Designing a minibinder against Thermoactinomyces Cas4

The surface this binder covers combines an exposed strand edge with a largely hydrophobic patch between helices, bordered by charged side chains. It belongs to the CRISPR-associated exonuclease Cas4 from Thermoactinomyces. All structures and binding effects below, however plausible, are computed rather than measured.

Target sequence: MYSDATGAGKVLVNKKWGIRGKPDEIWKMKDGTYFVVEYKSGMLKRTHPYDGDRLQLAAYFLLVEETYQAKKIRGEIRYQNRVCKVEWTPQLKEQLLTVIQQMREVEQTNETRVNIYMPKCRQCEFYKVSCTKV

Starting binder, 65 residues: SNFFMTEPTKRKDKDGNPIVVFPVAYRDIDGELQVVKVIGPEDEADETVKRTTDFFELLDRLQLQ

This is the structural model for those sequences.
């Protein structure tokens, strides 16, 4: 059974981790899986999605998890030339939570400029991620 | 959208004025995640969040061109 969320510009909040965001599309599949779609205007010029796009999608997975009490979540990032399917894994969640922690730490500083170190995780780039040509 | 943010945190500035602070994580032109810190008066927190959201949504649309 599907629930369509066409043009879903709804702001979602996760109170446990204190984030908010606005996913492009959220679909509920018949098997109860939630499927998040994010559209990008540019081309993917590498094998795996850009880190910023992957982490952004992960934030939306976290929002969907809390909002809908979702047990299974997947998604995709649609570039102009590629579609990358991404699963909501513990590894991706750990990376996202590290980013959120660094964001929270910046709140506590007196600095006006924000430089956040985003450790690269090569396994996170490709684990349960697959990209195909459009 | 190409960004997400933390919920605003209430703080006081160095003069004791009530403010809200929230980081915004956004995707830059190269696909890397960047973070900026947004600050506004506490009594304008909702307006600050809305203006921030509108700004990054506009920035995202402009990068499409």
């Amino acid at each position: 059974m599907y629930s369509d969320a066409t043009g879903a510009g709804k702001v979602l909040v996760n109170k446990k981790w204190g984030i908010r965001g606005k996913p492009d599309e959220i679909w509920k599949m018949k098997d109860g899986t939630y499927f998040v779609v994010e559209y990008k205007s540019g081309m993917l010029k590498r094998t795996h999605p850009y880190d910023g796009d992957r982490l952004q999608l992960a934030a939306y997975f976290l929002l969907v998890e809390e909002t809908y009490q979702a047990k299974k979540i997947r998604g995709e990032i649609r570039y102009q030339n590629r579609v990358c399917k991404v699963e909501w894994t513990p590894q991706l969640k750990e990376q996202l939570l590290t980013v959120i922690q660094q964001m929270r730490e910046v709140e506590q500083t007196n600095e006006t400029r924000v430089n956040i170190y985003m450790p690269k995780c090569r396994q996170c780039e490709f684990y349960k991620v697959s990209c195909t040509k459009v | 959208s190409n960004f997400f943010m933390t919920e605003p945190t209430k703080r006081k500035d160095k003069d004791g004025n009530p403010i809200v602070v929230f980081p915004v994580a956004y995707r830059d032109i190269d696909g890397e995640l960047q973070v900026v810190k947004v600050i506004g008066p506490e009594d304008e927190a909702d307006e600050t969040v809305k203006r921030t959201t509108d700004f990054f949504e506009l920035l995202d649309r402009l990068q499409l061109q």

In the starting model, binder M5 and E7 pair backbone to backbone with target R20 and G18, while binder F4, T6, P23, A25 and V35 gather around target M103. Each variant is made from the incumbent, the best design so far, and its changes carry forward only if it improves on that design.

1. Against the target, the M5I variant is predicted to perform worse than the starting design, which stays the incumbent. Like methionine, isoleucine in this first-strand position hydrogen-bonds to the backbone of target R20 and rests against that residue. Elsewhere, though, the binder's helix loses the packing of V49 against target R20 and of E57 against target K22. A beta-branched side chain may fit this spot less easily than flexible methionine.

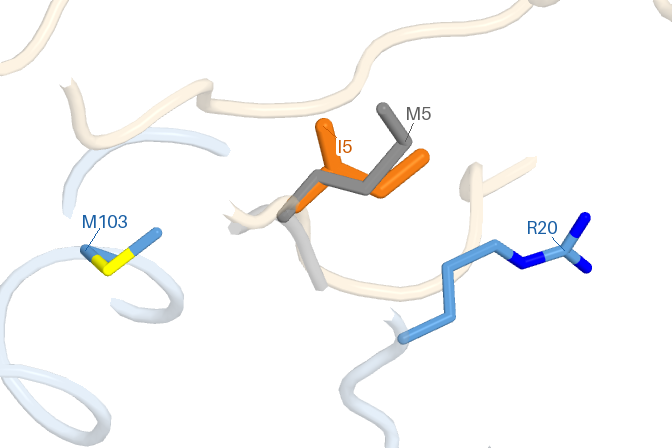
M5I near target R20 and M103, with the old side chain gray, the new one orange and target residues blue. Here and below, any dashes link polar atoms that lie close in one sampled model; a bond that most other predictions lack is treated as absent in the text.

2. Carrying F3H+V35I+L64Q, the binder outperforms the incumbent in predicted binding, and all three changes carry forward. Binder H3 keeps the backbone hydrogen bond to target Y60. On the fourth strand, I35 stays against target M103 and trades V114 and I116 for Q102, V106 and V134. Binder Q64 lets go of target S41, and binder S1 gains backbone bonds to target E38 and K40, while binder N2 and T6 lose their hydrogen bonds. This variant alone cannot tell us which change matters.

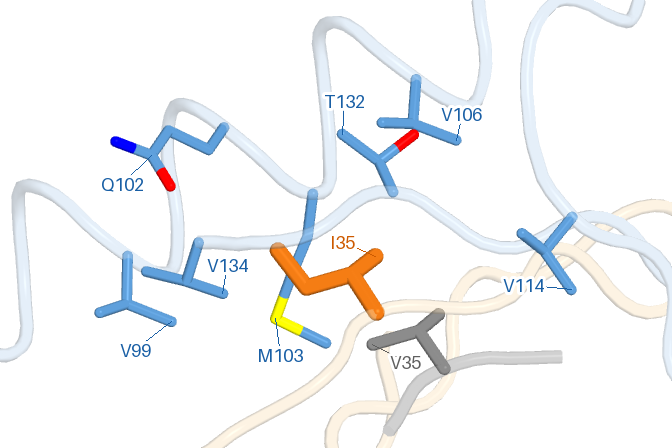
V35I among target Q102, M103, V106, V114 and V134.

3. For this binder, E7I severely hinders modelled binding and is discarded. Binder E7, in the loop after the first strand, bonds to the backbone of target G18 and forms a salt bridge with target R20. With isoleucine, no reliable bound arrangement emerges. The lost charge could be responsible, or a bulky hydrophobic branch could disturb the backbone pairing.

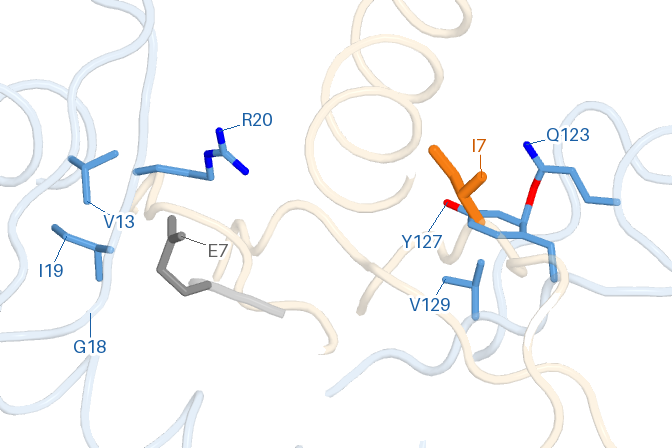
E7I overlaid on the earlier design's pose, near target V13, G18, I19 and R20.

4. With E7S+D30L, computed binding holds about steady, so the incumbent stays. Binder S7 gives up the salt bridge but retains the backbone bond to target G18, and binder loop residue 30 only grazes target Y50 before and after. Unless D30L compensates, the charge at position 7 is dispensable, which suggests that isoleucine's trouble lies in its shape or hydrophobicity.

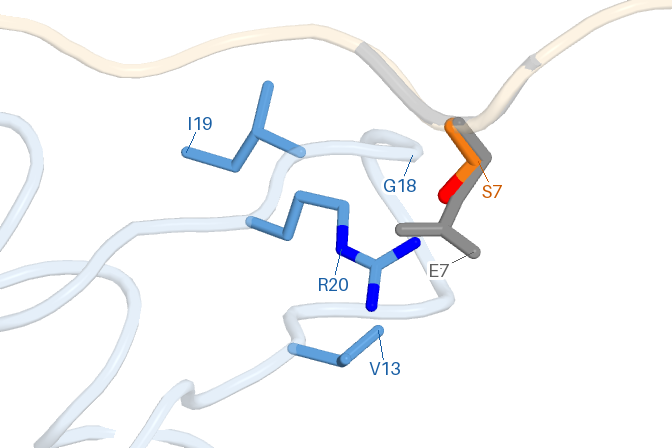
E7S beside target V13, G18, I19 and R20.

5. Here is what S1N+L33Y+I39R does: it lowers predicted affinity, and none of it is kept. The binder's first residue retains most of its hydrogen bonds but loses the one to target Y60. On the fourth strand, Y33 still meets target L55 but exchanges G52, V99 and V134 for M118, while position 39 has no lasting contact either way. Leucine may suit the hydrophobic patch better than the larger tyrosine, though the effects are not separated.

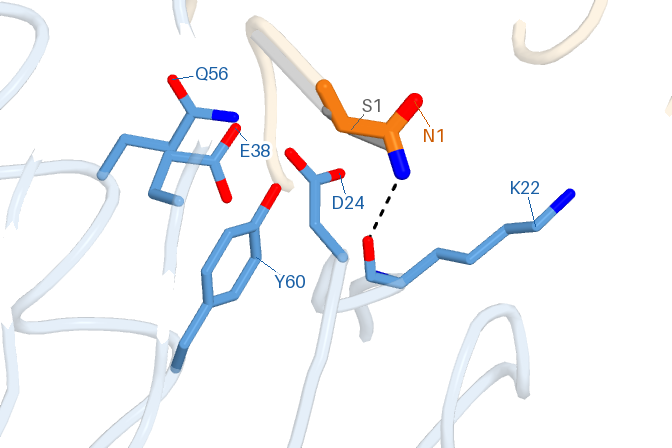
S1N with target K22, D24, E38, Q56 and Y60.

6. The V21I+Y26E+Q34R variant is predicted to perform far worse than the incumbent and is dropped. Beforehand, binder V21 brushes target E107, binder Q34 lies against target K133, and binder Y26 has no stable partner on the target. Afterward, the binder cannot be placed with confidence. All three are strand positions, so damage to the binder's own sheet is one possible cause.

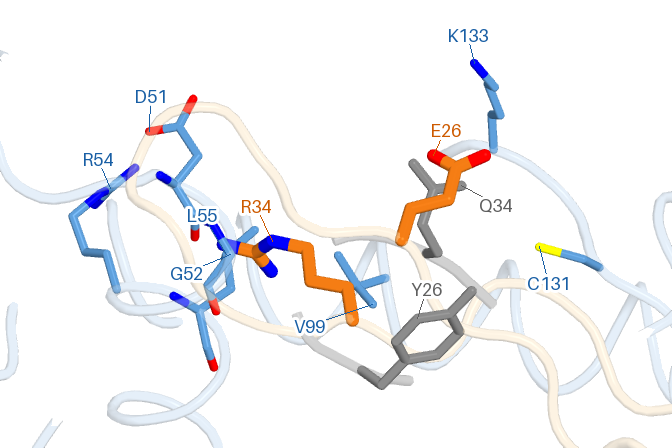
Q34R and Y26E overlaid on the earlier pose, near target D51, R54, L55 and K133.

7. The binder carrying F4Y+F55L falls far short of the incumbent in modelled binding and is set aside. Binder F4 nestles among target Q56, A59, L96 and M103, whereas F55 in the binder's helix makes no sustained target contact. The variant yields no trustworthy complex. Burying a tyrosine hydroxyl in this mostly nonpolar pocket could be costly, although F55L might also weaken the fold.

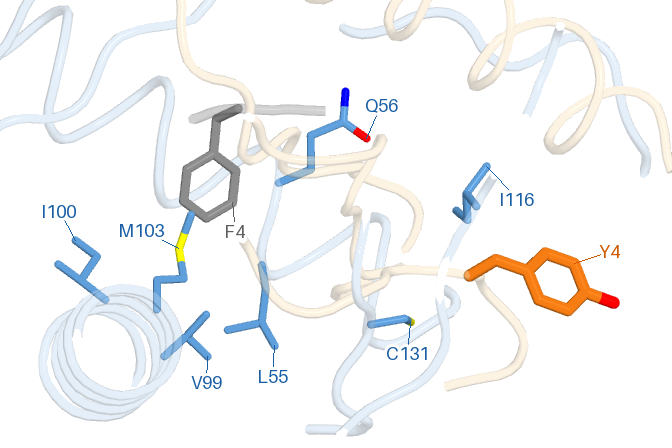
F4Y overlaid on the earlier pose, near target L55, Q56, V99, I100 and M103.

8. For this binder, I35V is predicted to be roughly binding-neutral, so I35 stays. Valine keeps target M103 and returns to V114 and I116 in place of Q102, V106 and V134. Binder T6 and K37 also regain hydrogen bonds. Either aliphatic side chain seems to serve, so the gain in variant 2 probably owes more to F3H, L64Q or both.

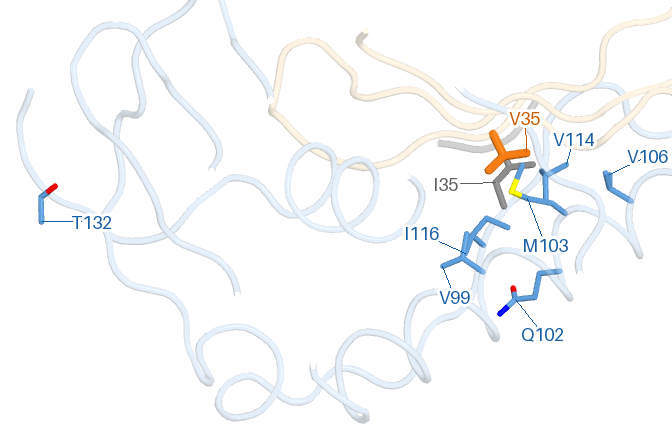
I35V among target Q102, M103, V106, V114 and I116.

9. With R11V+Y26L+E57Q, computed binding drops sharply, and the incumbent stands. Binder R11, on the second strand, only skims target E107 and Q108, but E57 on the binder's helix forms a salt bridge with target K22 that neutral glutamine cannot reproduce. The variant has no dependable docked structure to inspect. It also replaces binder Y26, as variant 6 does, so both a lost charge pair and a disturbed fold are candidates.

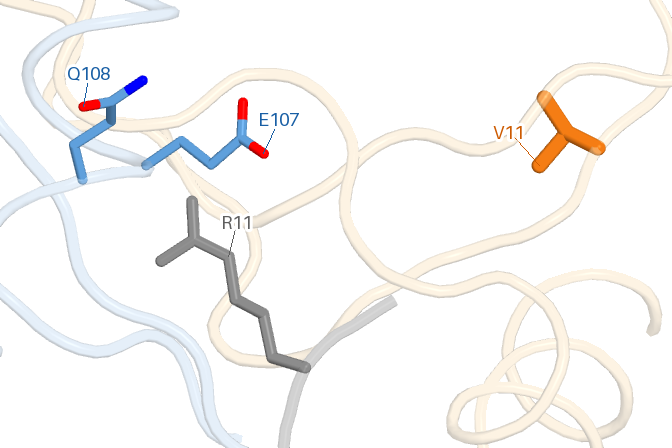
R11V overlaid on the earlier pose, beside target E107 and Q108.

10. What E32N does is raise predicted affinity, making this the new incumbent. Either side chain at this fourth-strand position makes only glancing contact with target G52. The binder shifts on the target, and its I35 loses contact with target V106, so new contacts do not explain the gain. In the starting model, binder E32 lies near target D51, and relief of that like-charge repulsion is a reasonable guess.

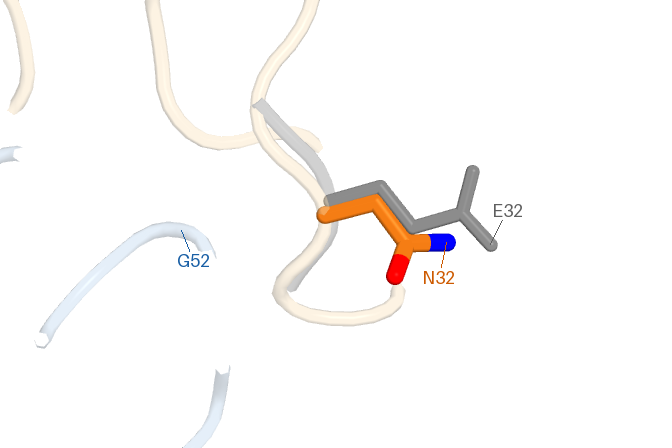
E32N next to target G52.

11. Against the target, the I39W+R51Y variant is expected to perform worse than the incumbent and is not kept. Binder I39 lightly touches target N115, I116 and Y117, and R51 on the binder's helix just reaches target M118. Neither aromatic replacement finds a steady contact. Binder L33 and I35 pick up packing against target M118 and I116, respectively, but the extra bulk at the rim apparently brings no net benefit.

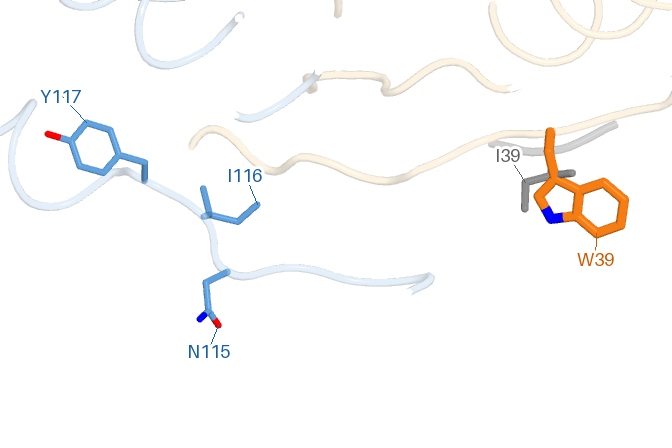
I39W near target N115, I116 and Y117.

12. Carrying R27S, the binder underperforms the incumbent in predicted binding, so arginine stays. On the third strand, R27 lies against target G52 and D53 and forms a salt bridge with D53. Serine keeps both neighbors but offers only a hydrogen bond. The binder also shifts, and its S1 loses the bonds to target E38 and K40. The charge pair probably helps hold the binder in position.

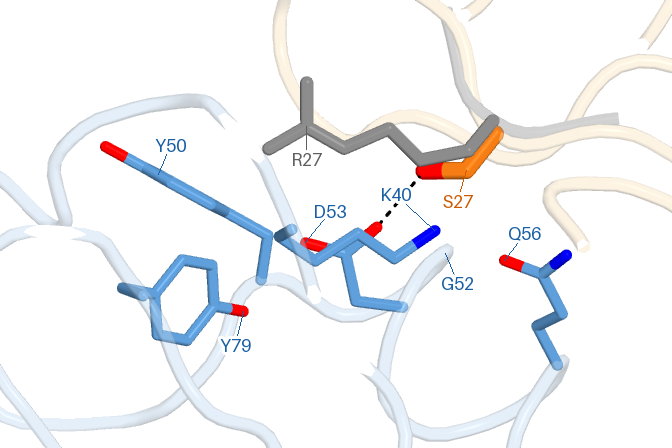
R27S with target Y50, G52, D53 and Q56.

13. For this binder, P23A greatly hinders modelled binding, and the incumbent is unchanged. The third-strand proline sits against target M103 and E107, and the alanine variant settles into no convincing complex. Alanine has less nonpolar surface and allows more backbone freedom, either of which might matter in this particular sequence.

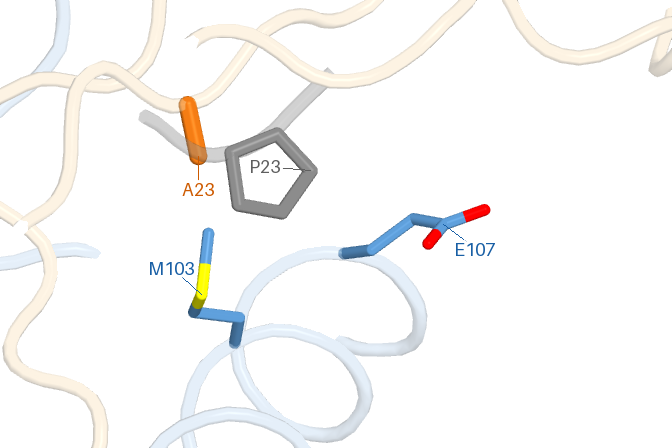
P23A overlaid on the earlier pose, beside target M103 and E107.

14. With F4Y+N32Q+E44L, computed binding falls steeply, and the changes are discarded. In the incumbent, F4 presses against target Q56, A59 and M103, while binder N32 is peripheral and loop residue E44 has no steady target contact. No reliable placement emerges for the variant. Both variants containing F4Y fare very badly, which casts suspicion on the hydroxyl without isolating it.

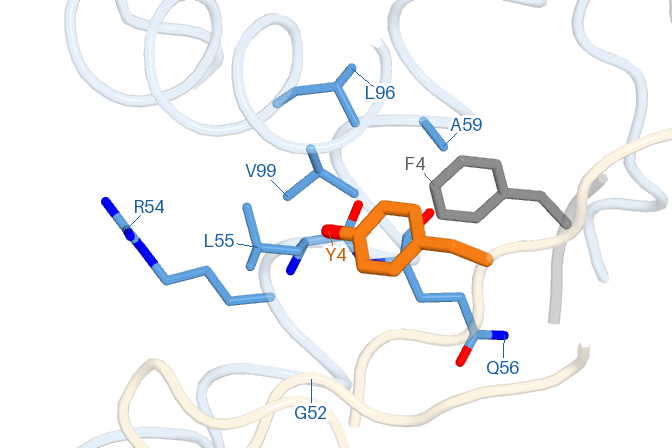
F4Y overlaid on the earlier pose, near target L55, Q56, A59 and L96.

15. Here is what P23A+I39V+E44K does: it lowers predicted affinity by a wide margin, leaving the incumbent in place. It shrinks the binder side chains facing target M103 and E107 and the target's N115 to Y117 stretch, and reverses a loop charge. The bound structure is again uncertain. P23A alone gives a similar result, so the other changes evidently fail to offset it.

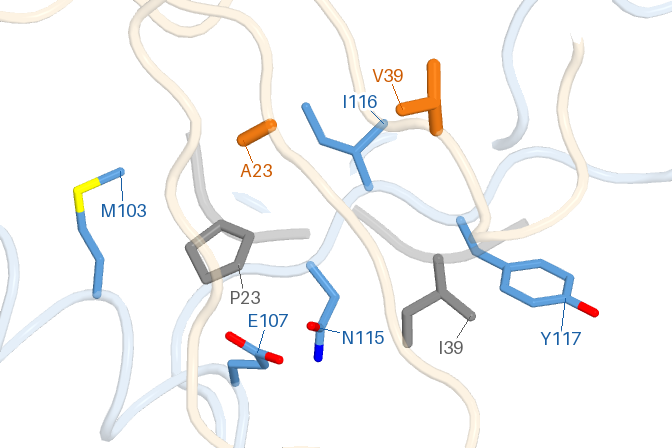
I39V and P23A overlaid on the earlier pose, with target M103, E107, N115, I116 and Y117.

16. The P23A+A45R variant is predicted to perform better than the incumbent and replaces it. Binder A23 keeps proline's contacts with target M103 and E107 and adds a backbone hydrogen bond to E107, plausibly through the amide hydrogen that proline lacks. Binder T6 gains a bond to target E107 as T9 loses one, and binder T6 and E7 now meet target R104 and V13, respectively. A45R is the only difference from variant 13, yet this helix position has no steady target contact before or after. The contacts do not explain the rescue, which may act through the binder's fold or charge.

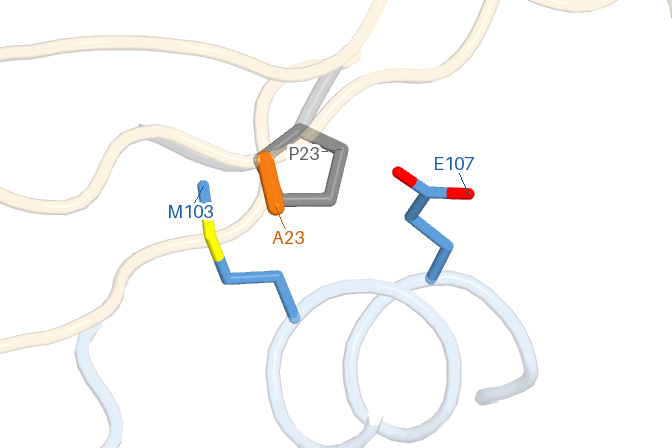
P23A beside target M103 and E107.

17. Carrying M5I+F22W+N32D, the binder falls far below the incumbent in predicted binding, and nothing carries forward. Binder M5 pairs with target R20, while binder F22 and N32 merely brush target E107 and G52. The variant gives no credible bound structure. M5I is already unfavorable alone, aspartate restores a negative charge at position 32, and tryptophan adds bulk to the third strand, so any of them could contribute.

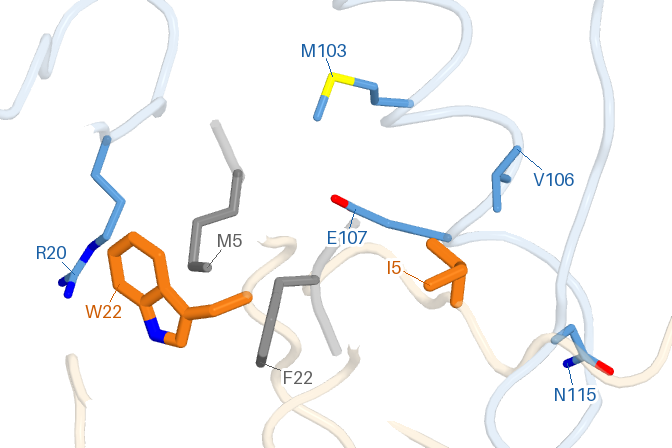
M5I and F22W overlaid on the earlier pose, near target R20, M103, V106 and E107.

The best design overall is variant 16, which carries F3H+P23A+E32N+V35I+A45R+L64Q and is predicted to bind far better than the start, with a confidently modelled interface.

Final sequence: SNHFMTEPTKRKDKDGNPIVVFAVAYRDIDGNLQIVKVIGPEDERDETVKRTTDFFELLDRLQQQ

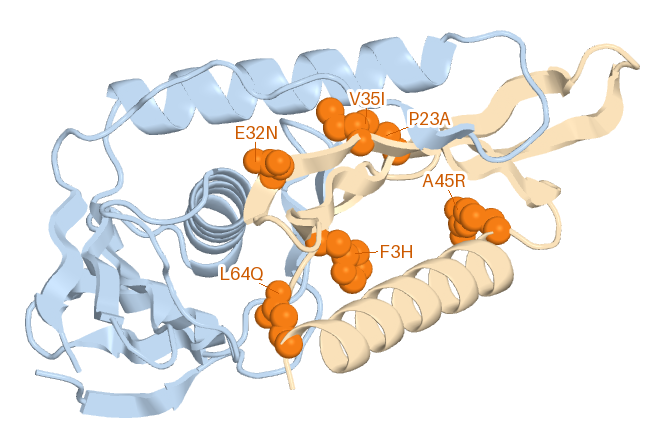
The final complex, with the target pale blue, the binder pale orange and side chains that differ from the start as orange spheres.

The predictions favor a binder that pairs with the target's strand edge and covers the patch around target M103. At the edge, that means methionine over isoleucine at binder position 5 and a polar residue at 7, where glutamate works and serine appears tolerated. Over the patch, they favor keeping binder F4 and L33, with isoleucine or valine at 35. Alanine at 23 can bond to target E107 through its backbone, but is favored only alongside R45.

Around the rim, the predictions favor binder R27 against target D53 and neutral asparagine over glutamate at binder position 32. The best design also retains the salt bridge from binder E57 to target K22, along with binder H3 and Q64. The clearest things to avoid are isoleucine at 5 or 7, serine at 27, and P23A alone. Tyrosine at 4 or 33, aromatics at 39 and 51, and replacement of Y26 also look unfavorable, though that evidence comes only from combined changes.